# HicB-like antitoxin: nanobody substitution notes

The target is a HicB-like antitoxin domain-containing protein from Lactococcus, and the binder is a nanobody. Residue numbers simply count along each chain as shown.

Target sequence: MSHSIAFPTVISFDDQEKSDYKYLVYIPDLDGYTQGVSLADAIVMARDYIGTFSLDHPLPEAGQVSFKAEDSDVVTLVDIDPDRYRRELDKTPVKKTLTIPSYLNDAGINEGLNFSQTLADAIRDKLHLA
Starting binder, the first parent: QVQLVESGGGSVQAGGSLRLSCAASGNSFLIRYMGWFRQGPGKEREGVASIYLNLDRIYYTDSVKGRFTISQDNAKNTIYLQMNSLKPEDTAMYFCAGARLQGRLKLEESDFEYWGRGTQVTVSS

This is the structural model for those sequences.
Amino acid sequence: MSHSIAFPTVISFDDQEKSDYKYLVYIPDLDGYTQGVSLADAIVMARDYIGTFSLDHPLPEAGQVSFKAEDSDVVTLVDIDPDRYRRELDKTPVKKTLTIPSYLNDAGINEGLNFSQTLADAIRDKLHLA
Amino acid sequence: QVQLVESGGGSVQAGGSLRLSCAASGNSFLIRYMGWFRQGPGKEREGVASIYLNLDRIYYTDSVKGRFTISQDNAKNTIYLQMNSLKPEDTAMYFCAGARLQGRLKLEESDFEYWGRGTQVTVSS
Repeated sequence: MSHSIAFPTVISFDDQEKSDYKYLVYIPDLDGYTQGVSLADAIVMARDYIGTFSLDHPLPEAGQVSFKAEDSDVVTLVDIDPDRYRRELDKTPVKKTLTIPSYLNDAGINEGLNFSQTLADAIRDKLHLA
Repeated sequence: QVQLVESGGGSVQAGGSLRLSCAASGNSFLIRYMGWFRQGPGKEREGVASIYLNLDRIYYTDSVKGRFTISQDNAKNTIYLQMNSLKPEDTAMYFCAGARLQGRLKLEESDFEYWGRGTQVTVSS
């Protein structure tokens, strides 16, 4: 059974910010900050911040820290499954012995194809993984 | 023990190009945020470019925008800095840096935990 947790997240727009990263993210329960180039990007960055935090720290109970938000801020809940996050970061290579038609092997060699990367990309695409 | 090893430095004439590489090893899966810093003769070390590895979010200092490109090869735990249209003022020791926790992408030295030994880039007139 997966364990998702959701944290209140405050997203502010900083029109004084010179870079494209004008959306400042604050996650009160973690005292964490990140940023994004859009509201959608800020939510993605917030989720990843929580995931990265969970690699080194137990996640606190959500909703336990008071915060203030301006009328123009967006306050949302950002969810994550920490166990899934950790699993998806595991880049430990494994060896697989596979058989493919010889003409595909020859074509791949001729084009300088990275067979391992090509297989990993195809698996990600087939399974709709990022 | 995270290790960062730079390569690709050298000498080039103004207008030329170089590509720097930085390979991360050890417990490198913990590194989420990497960047390039440089220190020219008689100058303080300054940030050049950074990348958040997980989501490919990139920042450049103004003096290199349009000329330098930071990129990554996730399979090799390596970042690159493609430096085009090089100028004599780009002459510096270039350092790779890394950090475990994301934050704002601006290039503050104090945000980085791991440092390479540097690679020299020299641009002659």

Every structure and every verdict on binding here is computed; nothing has been measured.

**Step 1.** Introduced into this binder, R57H (CDR2), L105V and K106R (both CDR3) are together predicted to be a neutral change for binding. The parent stays. Arg57 forms a salt bridge with target Asp41 and lies against Met45; His57 still hydrogen-bonds Asp41 and touches Met45 and Tyr21. Val105 keeps Leu105's contact with Tyr21 and adds Gln35, while position 106 has little contact either way. The new side chains probably do much the same work as the old.

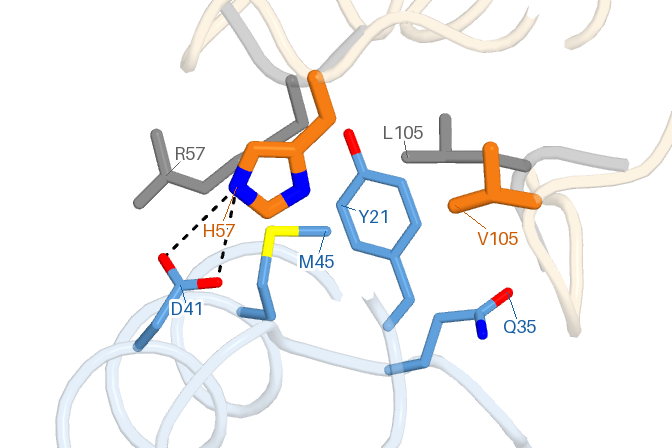
R57H and L105V, with the old side chains in gray, the new ones in orange and target Tyr21, Gln35, Asp41 and Met45 in blue. Each close-up shows one of several predicted models, with close polar atoms joined by dashes; the text goes by what most predictions agree on, which may be fewer bonds.

**Step 2.** The variant with Y52K (CDR2), Q102E and R104Q (both CDR3) probably binds as strongly as the parent, which is kept. Tyr52 rests on target Met45 and Asp48 and hydrogen-bonds Asp48 and Thr52; Lys52 holds the same two residues, now with a salt bridge to Asp48. Glu102 stays against Tyr49 but brings a negative charge near Asp48. Gln104 trades Leu24 and Gln35 for Tyr33. The favorable charge at 52 may offset the unfavorable one at 102.

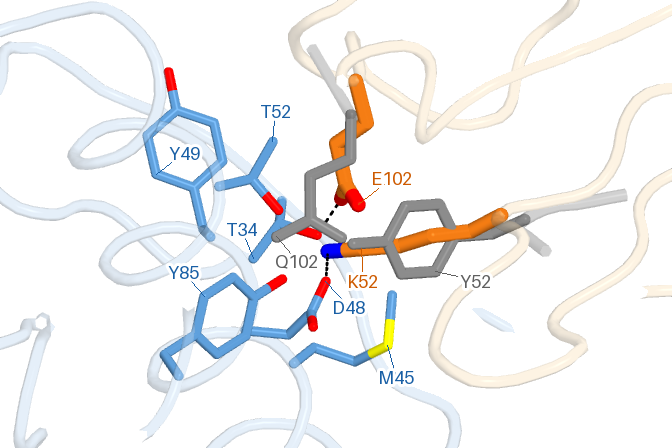
Y52K and Q102E beside target Thr34, Met45, Asp48, Tyr49, Thr52 and Tyr85.

**Step 3.** One would expect the variant with L55P, I58T (both CDR2) and L105I (CDR3), compared with the parent, to bind the target just as tightly. The parent stays. Pro55 loses Leu55's contact with target Val44 but keeps Met45 and Asp48, and Asn54 lets go of Asp48. Thr58 makes the same backbone hydrogen bond to Tyr21 as Ile58. Ile105 adds Gln35 to Tyr21, and the unchanged Arg32 gains a salt bridge with Asp48, which may make up for the losses.

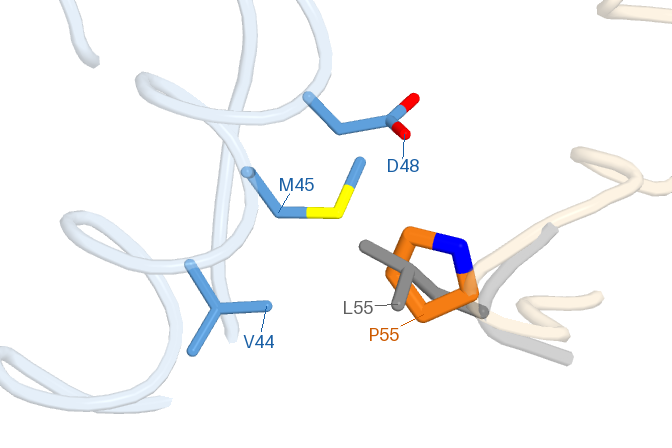
L55P beside target Val44, Met45 and Asp48.

**Step 4.** With Y52N, N54K and L55M in place, all in CDR2, the binder appears to match the parent, which carries on unchanged. Asn52 keeps a hydrogen bond to target Asp48 but loses Tyr52's broad contact. Lys54 leaves Asp48 for Tyr85, and Met55 covers Met45 and Asp48 but not Val44. The contacts look thinner overall, and they don't explain why the prediction holds steady.

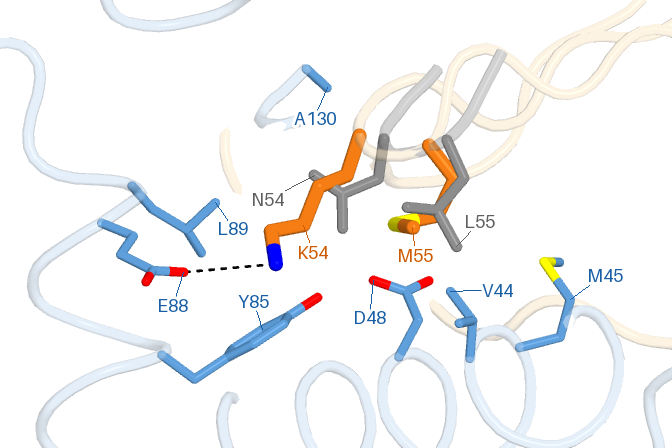
N54K and L55M beside target Val44, Met45, Asp48, Tyr85, Glu88, Leu89 and Ala130.

**Step 5.** Introduced into this binder, Y52N, L55R (both CDR2) and R100I (CDR3) are expected to be a neutral change for binding, so the parent stays. Asn52 again keeps only the hydrogen bond to target Asp48. Arg55 still lies along Val44 and Met45. Arg100 has a salt bridge with Asp56, which Ile100 replaces with plain contact. That salt bridge may contribute little in this design, although the three substitutions are not tested apart.

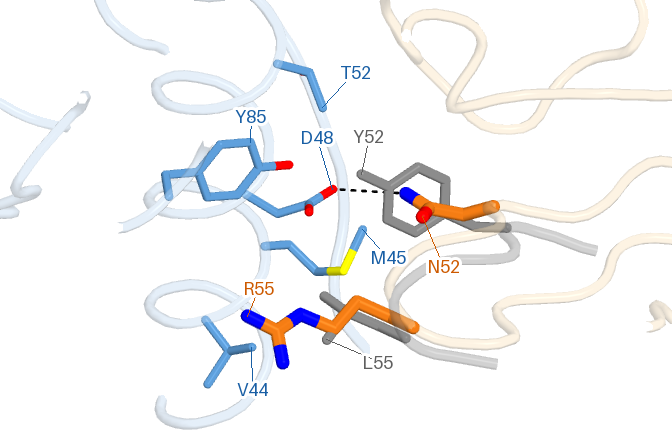
Y52N and L55R beside target Val44, Met45, Asp48, Thr52 and Tyr85.

**Step 6.** The variant with N54T, L55F (both CDR2) and L101I (CDR3) probably binds as strongly as the parent, and the parent is kept. Thr54 gives up Asn54's hydrogen bond to target Asp48 and is left with faint contacts. Phe55 stays on Val44 and Met45 and reaches Ala130 instead of Asp48. Ile101 keeps Leu101's contact with Tyr49 but loses Thr52. Phe55's larger surface may compensate for some of this.

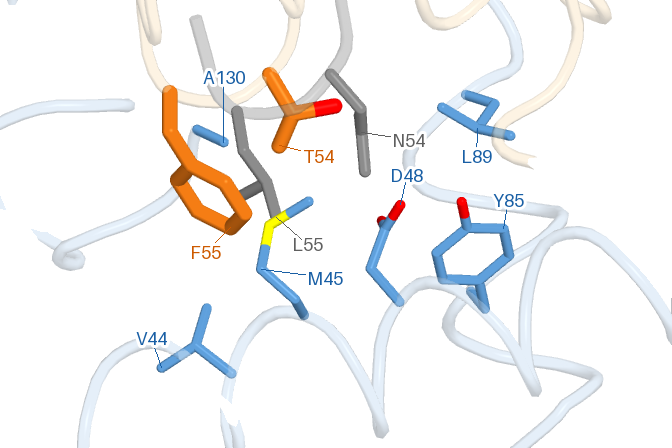
N54T and L55F beside target Val44, Met45, Asp48, Tyr85, Leu89 and Ala130.

**Step 7.** One would expect the variant with R32K (CDR1), L55I and I58Y (both CDR2), compared with the parent, to bind the target more weakly. The parent stays. In it, Arg32 lies on target Thr52 and Leu89, Leu55 on Val44, Met45 and Asp48, and Ile58 bonds to Tyr21 through its backbone. The variant's predicted placement is too uncertain to read new contacts, so the blame can't be assigned; the bulk of Tyr58 is one possible cause.

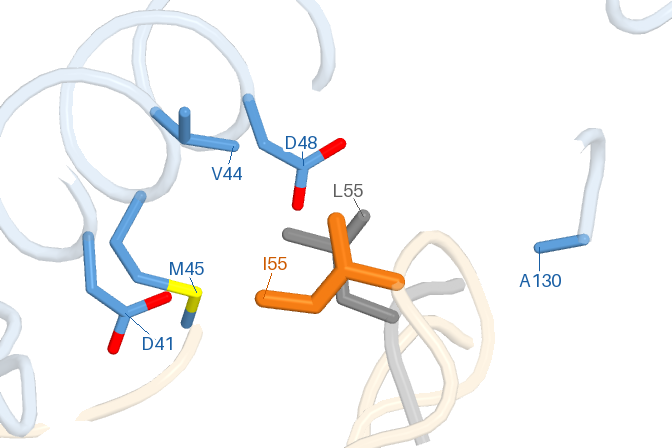
L55I beside target Asp41, Val44, Met45, Asp48 and Ala130.

**Step 8.** With R32F (CDR1), R57H (CDR2) and L105K (CDR3) in place, the binder appears to outbind the parent by a wide margin. All three are carried forward in the new parent. Arg32 sits on target Thr52 and Leu89; Phe32 sits on Thr52 and Leu55. His57 swaps the salt bridge with Asp41 for a hydrogen bond and touches Tyr21 and Met45. Lys105 loses Tyr21 and only grazes Gln35. Elsewhere, Leu30 reaches Asp56 and Gly103 gains a backbone hydrogen bond to Gln35. Phe32 may suit the greasy side chain of Leu55 better than a charged Arg, but the gain belongs to the set.

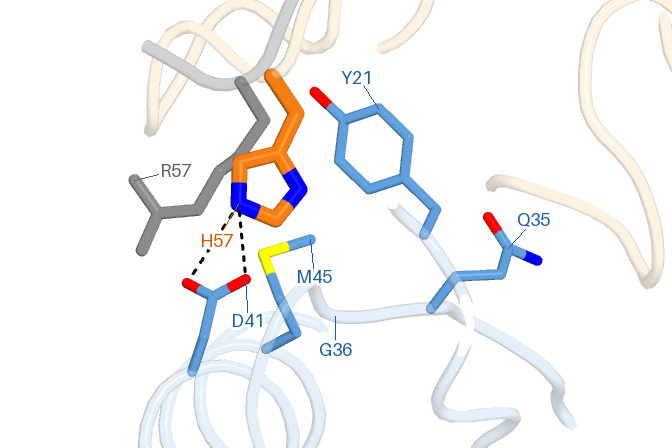
R57H beside target Tyr21, Gln35, Gly36, Asp41 and Met45.

**Step 9.** Introduced into this binder, I58V (CDR2), R100N and L101R (both CDR3) are together predicted to be an improvement for binding. They join the earlier three in the new parent. Val58 keeps the backbone hydrogen bond to target Tyr21. Asn100 loses Arg100's salt bridge with Asp56, but Arg101 makes one instead. Arg101 also stays against Tyr49, Thr52 and Phe53, as Leu101 did, and hydrogen-bonds the backbone of Thr52. A long, positively charged side chain at 101 plausibly combines both roles.

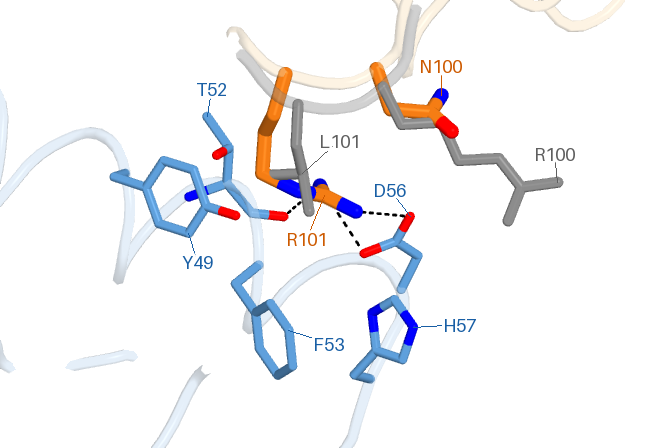
R100N and L101R beside target Tyr49, Thr52, Phe53, Asp56 and His57.

**Step 10.** The variant with H57R (CDR2), R104L and E108R (both CDR3) probably binds far less strongly than the parent, which is retained. Arg57 regains the salt bridge with target Asp41. Leu104 loses Arg104's contact with Tyr33 and its backbone hydrogen bond to Gln35, and Arg101 comes away from Tyr49. Position 108 has no steady contact before or after. These losses fit the direction of the result, but hardly its size.

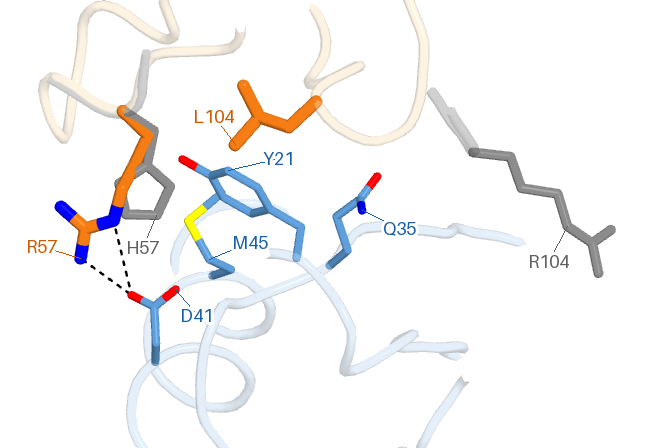
H57R and R104L, with the old binder laid onto the new pose, beside target Tyr21, Gln35, Asp41 and Met45.

**Step 11.** One would expect the variant with Y59N (CDR2), G103T and K105R (both CDR3), compared with the parent, to bind the target much more weakly. The parent stays. Asn59 keeps target Tyr21 but loses Tyr59's contact with Ser19. Thr103 loses Gly103's backbone hydrogen bond to Gln35, and Arg104 loses its own. Arg105 adds no steady contact, and Lys106 leaves Tyr21. A side chain at 103 may disturb the loop, though Y59N could share the blame.

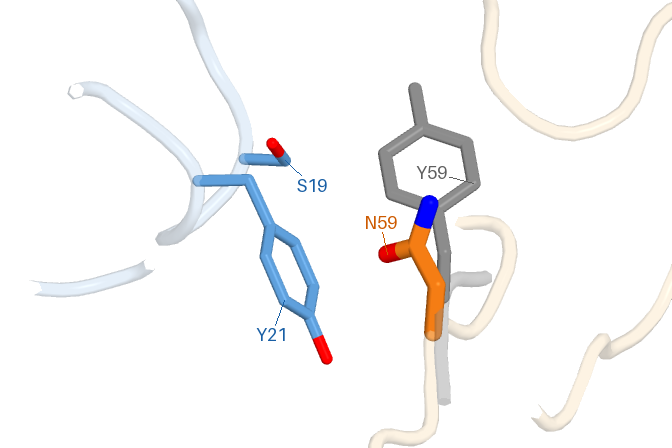
Y59N beside target Ser19 and Tyr21.

**Step 12.** With N54D (CDR2), R101L and G103W (both CDR3) in place, the binder appears to underperform the parent badly, so the parent is kept. There, Asn54 hydrogen-bonds target Asp48 and Tyr85, Arg101 has its salt bridge with Asp56, and Gly103 bonds to Gln35 through its backbone. The variant has no reliable predicted placement. Asp54 would put a negative charge near Asp48, a likely but unproven part of the problem.

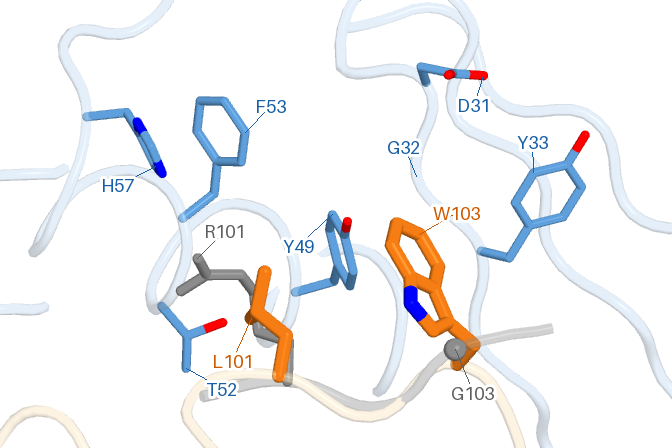
R101L and G103W beside target Asp31, Gly32, Tyr33, Tyr49, Thr52, Phe53 and His57.

**Step 13.** Introduced into this binder, N54Q, L55T (both CDR2) and N100Y (CDR3) are predicted to be a severe setback for binding, and the parent stays. Gln54 makes only loose contact with target Asp48, Tyr85 and Leu89, without Asn54's hydrogen bonds. Thr55 loses Val44 and nearly all of Met45. Tyr100 touches Asp56 as lightly as Asn100 does. The smaller, more polar Thr55 probably suits Val44 and Met45 poorly.

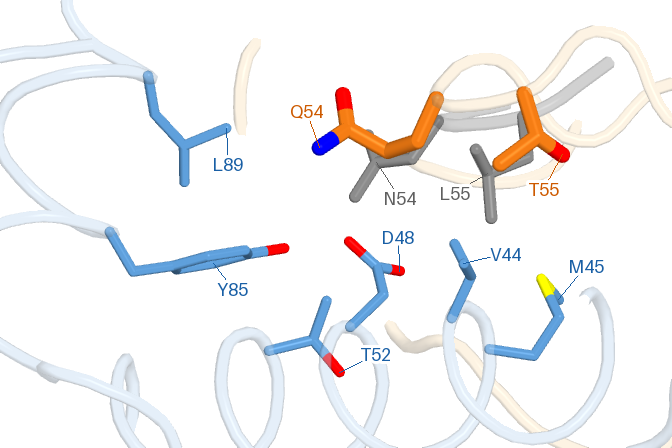
N54Q and L55T beside target Val44, Met45, Asp48, Thr52, Tyr85 and Leu89.

**Step 14.** The variant with L30H, F32V (both CDR1) and N100P (CDR3) probably binds far less strongly than the parent, which remains in place. In the parent, Leu30 lies on target Leu55 and Asp56, Phe32 on Thr52 and Leu55, and Asn100 close to Asp56. The variant's position on the target can't be predicted with confidence. Val32 is smaller than Phe32 and not aromatic, so it may cover Leu55 less well.

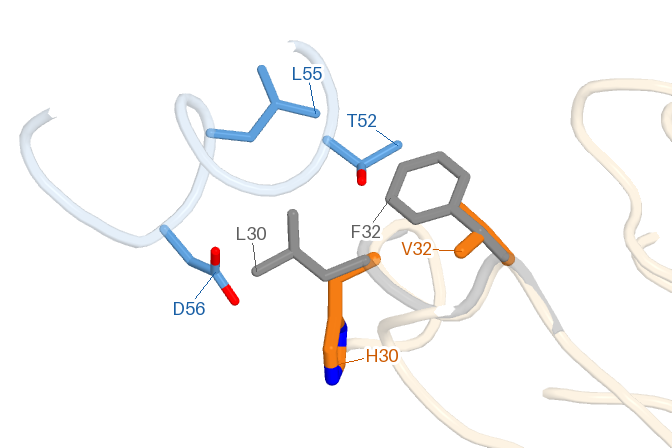
L30H and F32V, laid onto the earlier design's pose, beside target Thr52, Leu55 and Asp56.

**Step 15.** One would expect the variant with Y52N, L55G and V58Y, all in CDR2, compared with the parent, to bind the target much more weakly. The parent stays. Its Tyr52 covers target Met45 and Asp48, its Leu55 covers Val44 and Met45, and its Val58 bonds to Tyr21 through the backbone. No trustworthy pose shows what replaces these. Gly55 has no side chain to cover Val44 and Met45, which may contribute.

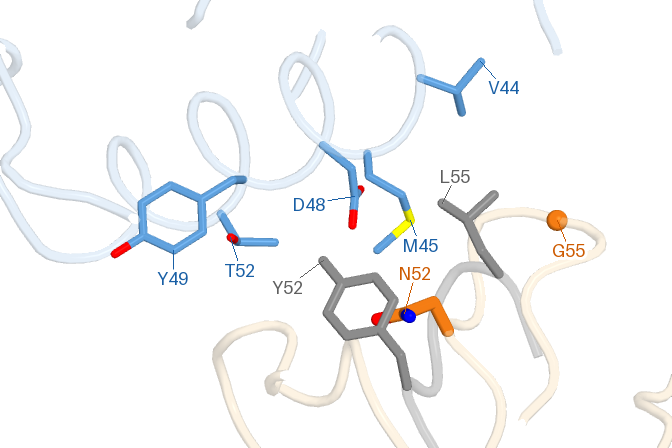
Y52N and L55G beside target Val44, Met45, Asp48, Tyr49 and Thr52.

**Step 16.** With F32V (CDR1), Y52S (CDR2) and G103D (CDR3) in place, the binder appears to fall far short of the parent, which is kept. The parent has Phe32 on target Thr52 and Leu55, Tyr52 on Met45 and Asp48, and Gly103 bonded to Gln35. The variant's pose is too uncertain to compare. Two aromatic side chains shrink at once, a plausible loss of contact surface.

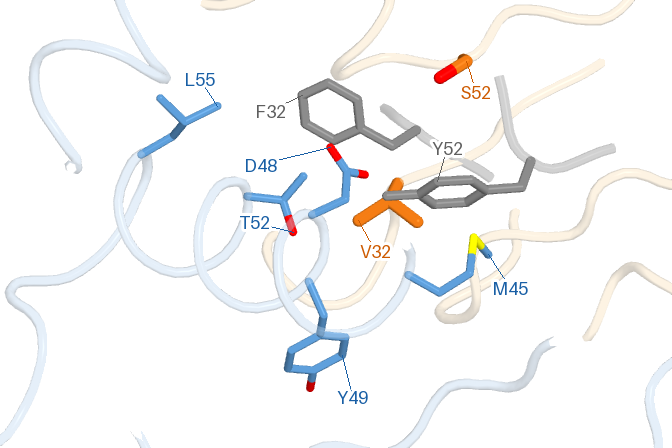
F32V and Y52S beside target Met45, Asp48, Tyr49, Thr52 and Leu55.

**Step 17.** Introduced into this binder, Y59N (CDR2), R101K and G103R (both CDR3) are expected to be a major setback for binding, and the parent stays. There, Tyr59 touches target Ser19 and Tyr21, Arg101 holds Asp56 and the backbone of Thr52, and Gly103 bonds to Gln35. The variant's placement is unreliable. Lys101 keeps the positive charge, so loss of charge at 101 can't be the reason.

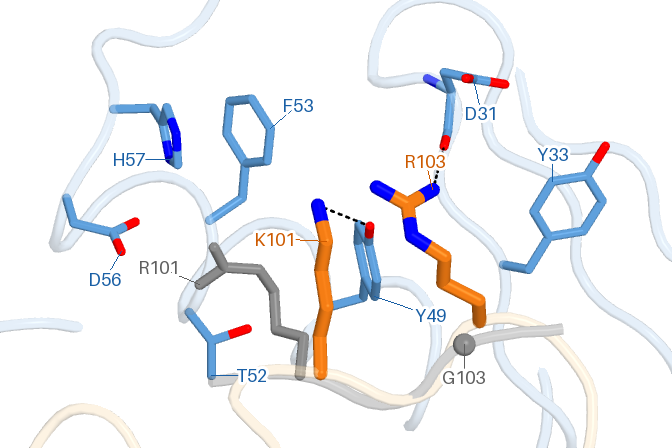
R101K and G103R beside target Asp31, Tyr33, Tyr49, Thr52, Phe53, Asp56 and His57.

The best design overall is the parent from step 9, which carries R32F, R57H, I58V, R100N, L101R and L105K.

Final binder: QVQLVESGGGSVQAGGSLRLSCAASGNSFLIFYMGWFRQGPGKEREGVASIYLNLDHVYYTDSVKGRFTISQDNAKNTIYLQMNSLKPEDTAMYFCAGANRQGRKKLEESDFEYWGRGTQVTVSS

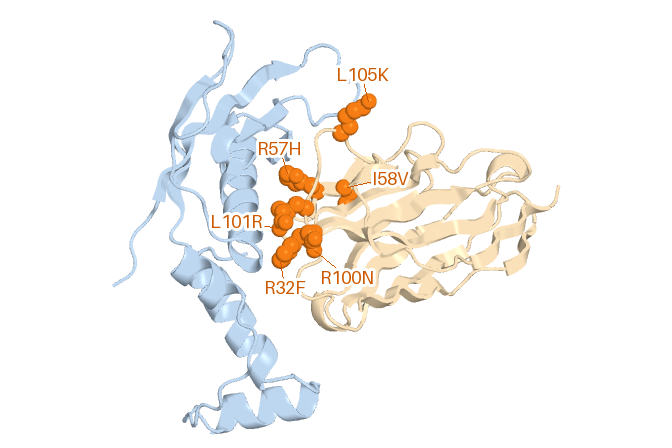
The whole final complex, with the target in pale blue, the binder in pale orange and the side chains that differ from the start as orange spheres.

## What this target wants from a binder

The predictions favor a greasy, partly aromatic surface with a few well-placed polar groups. In CDR1, Phe32 over target Thr52 and Leu55 belongs to the best design, and both sets that replace it with Val fare far worse. In CDR2, Leu55 suits Val44 and Met45. Several replacements there are tolerated in the starting binder, but Thr and Gly appear in sets that fail badly later. Tyr52 and Asn54 follow a similar pattern beside Asp48, so keeping both is the safer choice.

Position 57 needs a side chain that reaches Asp41, and His or Arg can do so. Position 58 mainly offers its backbone to Tyr21: Ile, Thr and Val are all compatible with that, while both sets containing Tyr do worse. In CDR3, Arg101 joins contact with Tyr49, Thr52 and Phe53 to a salt bridge with Asp56. Gly103 is best left alone, since all four sets that replace it are predicted to lose heavily.

What to avoid is extra negative charge near Asp48, side chains at 103, and small or polar replacements at 32 and 55. Because substitutions always come in threes, these remain leanings rather than rules for single positions.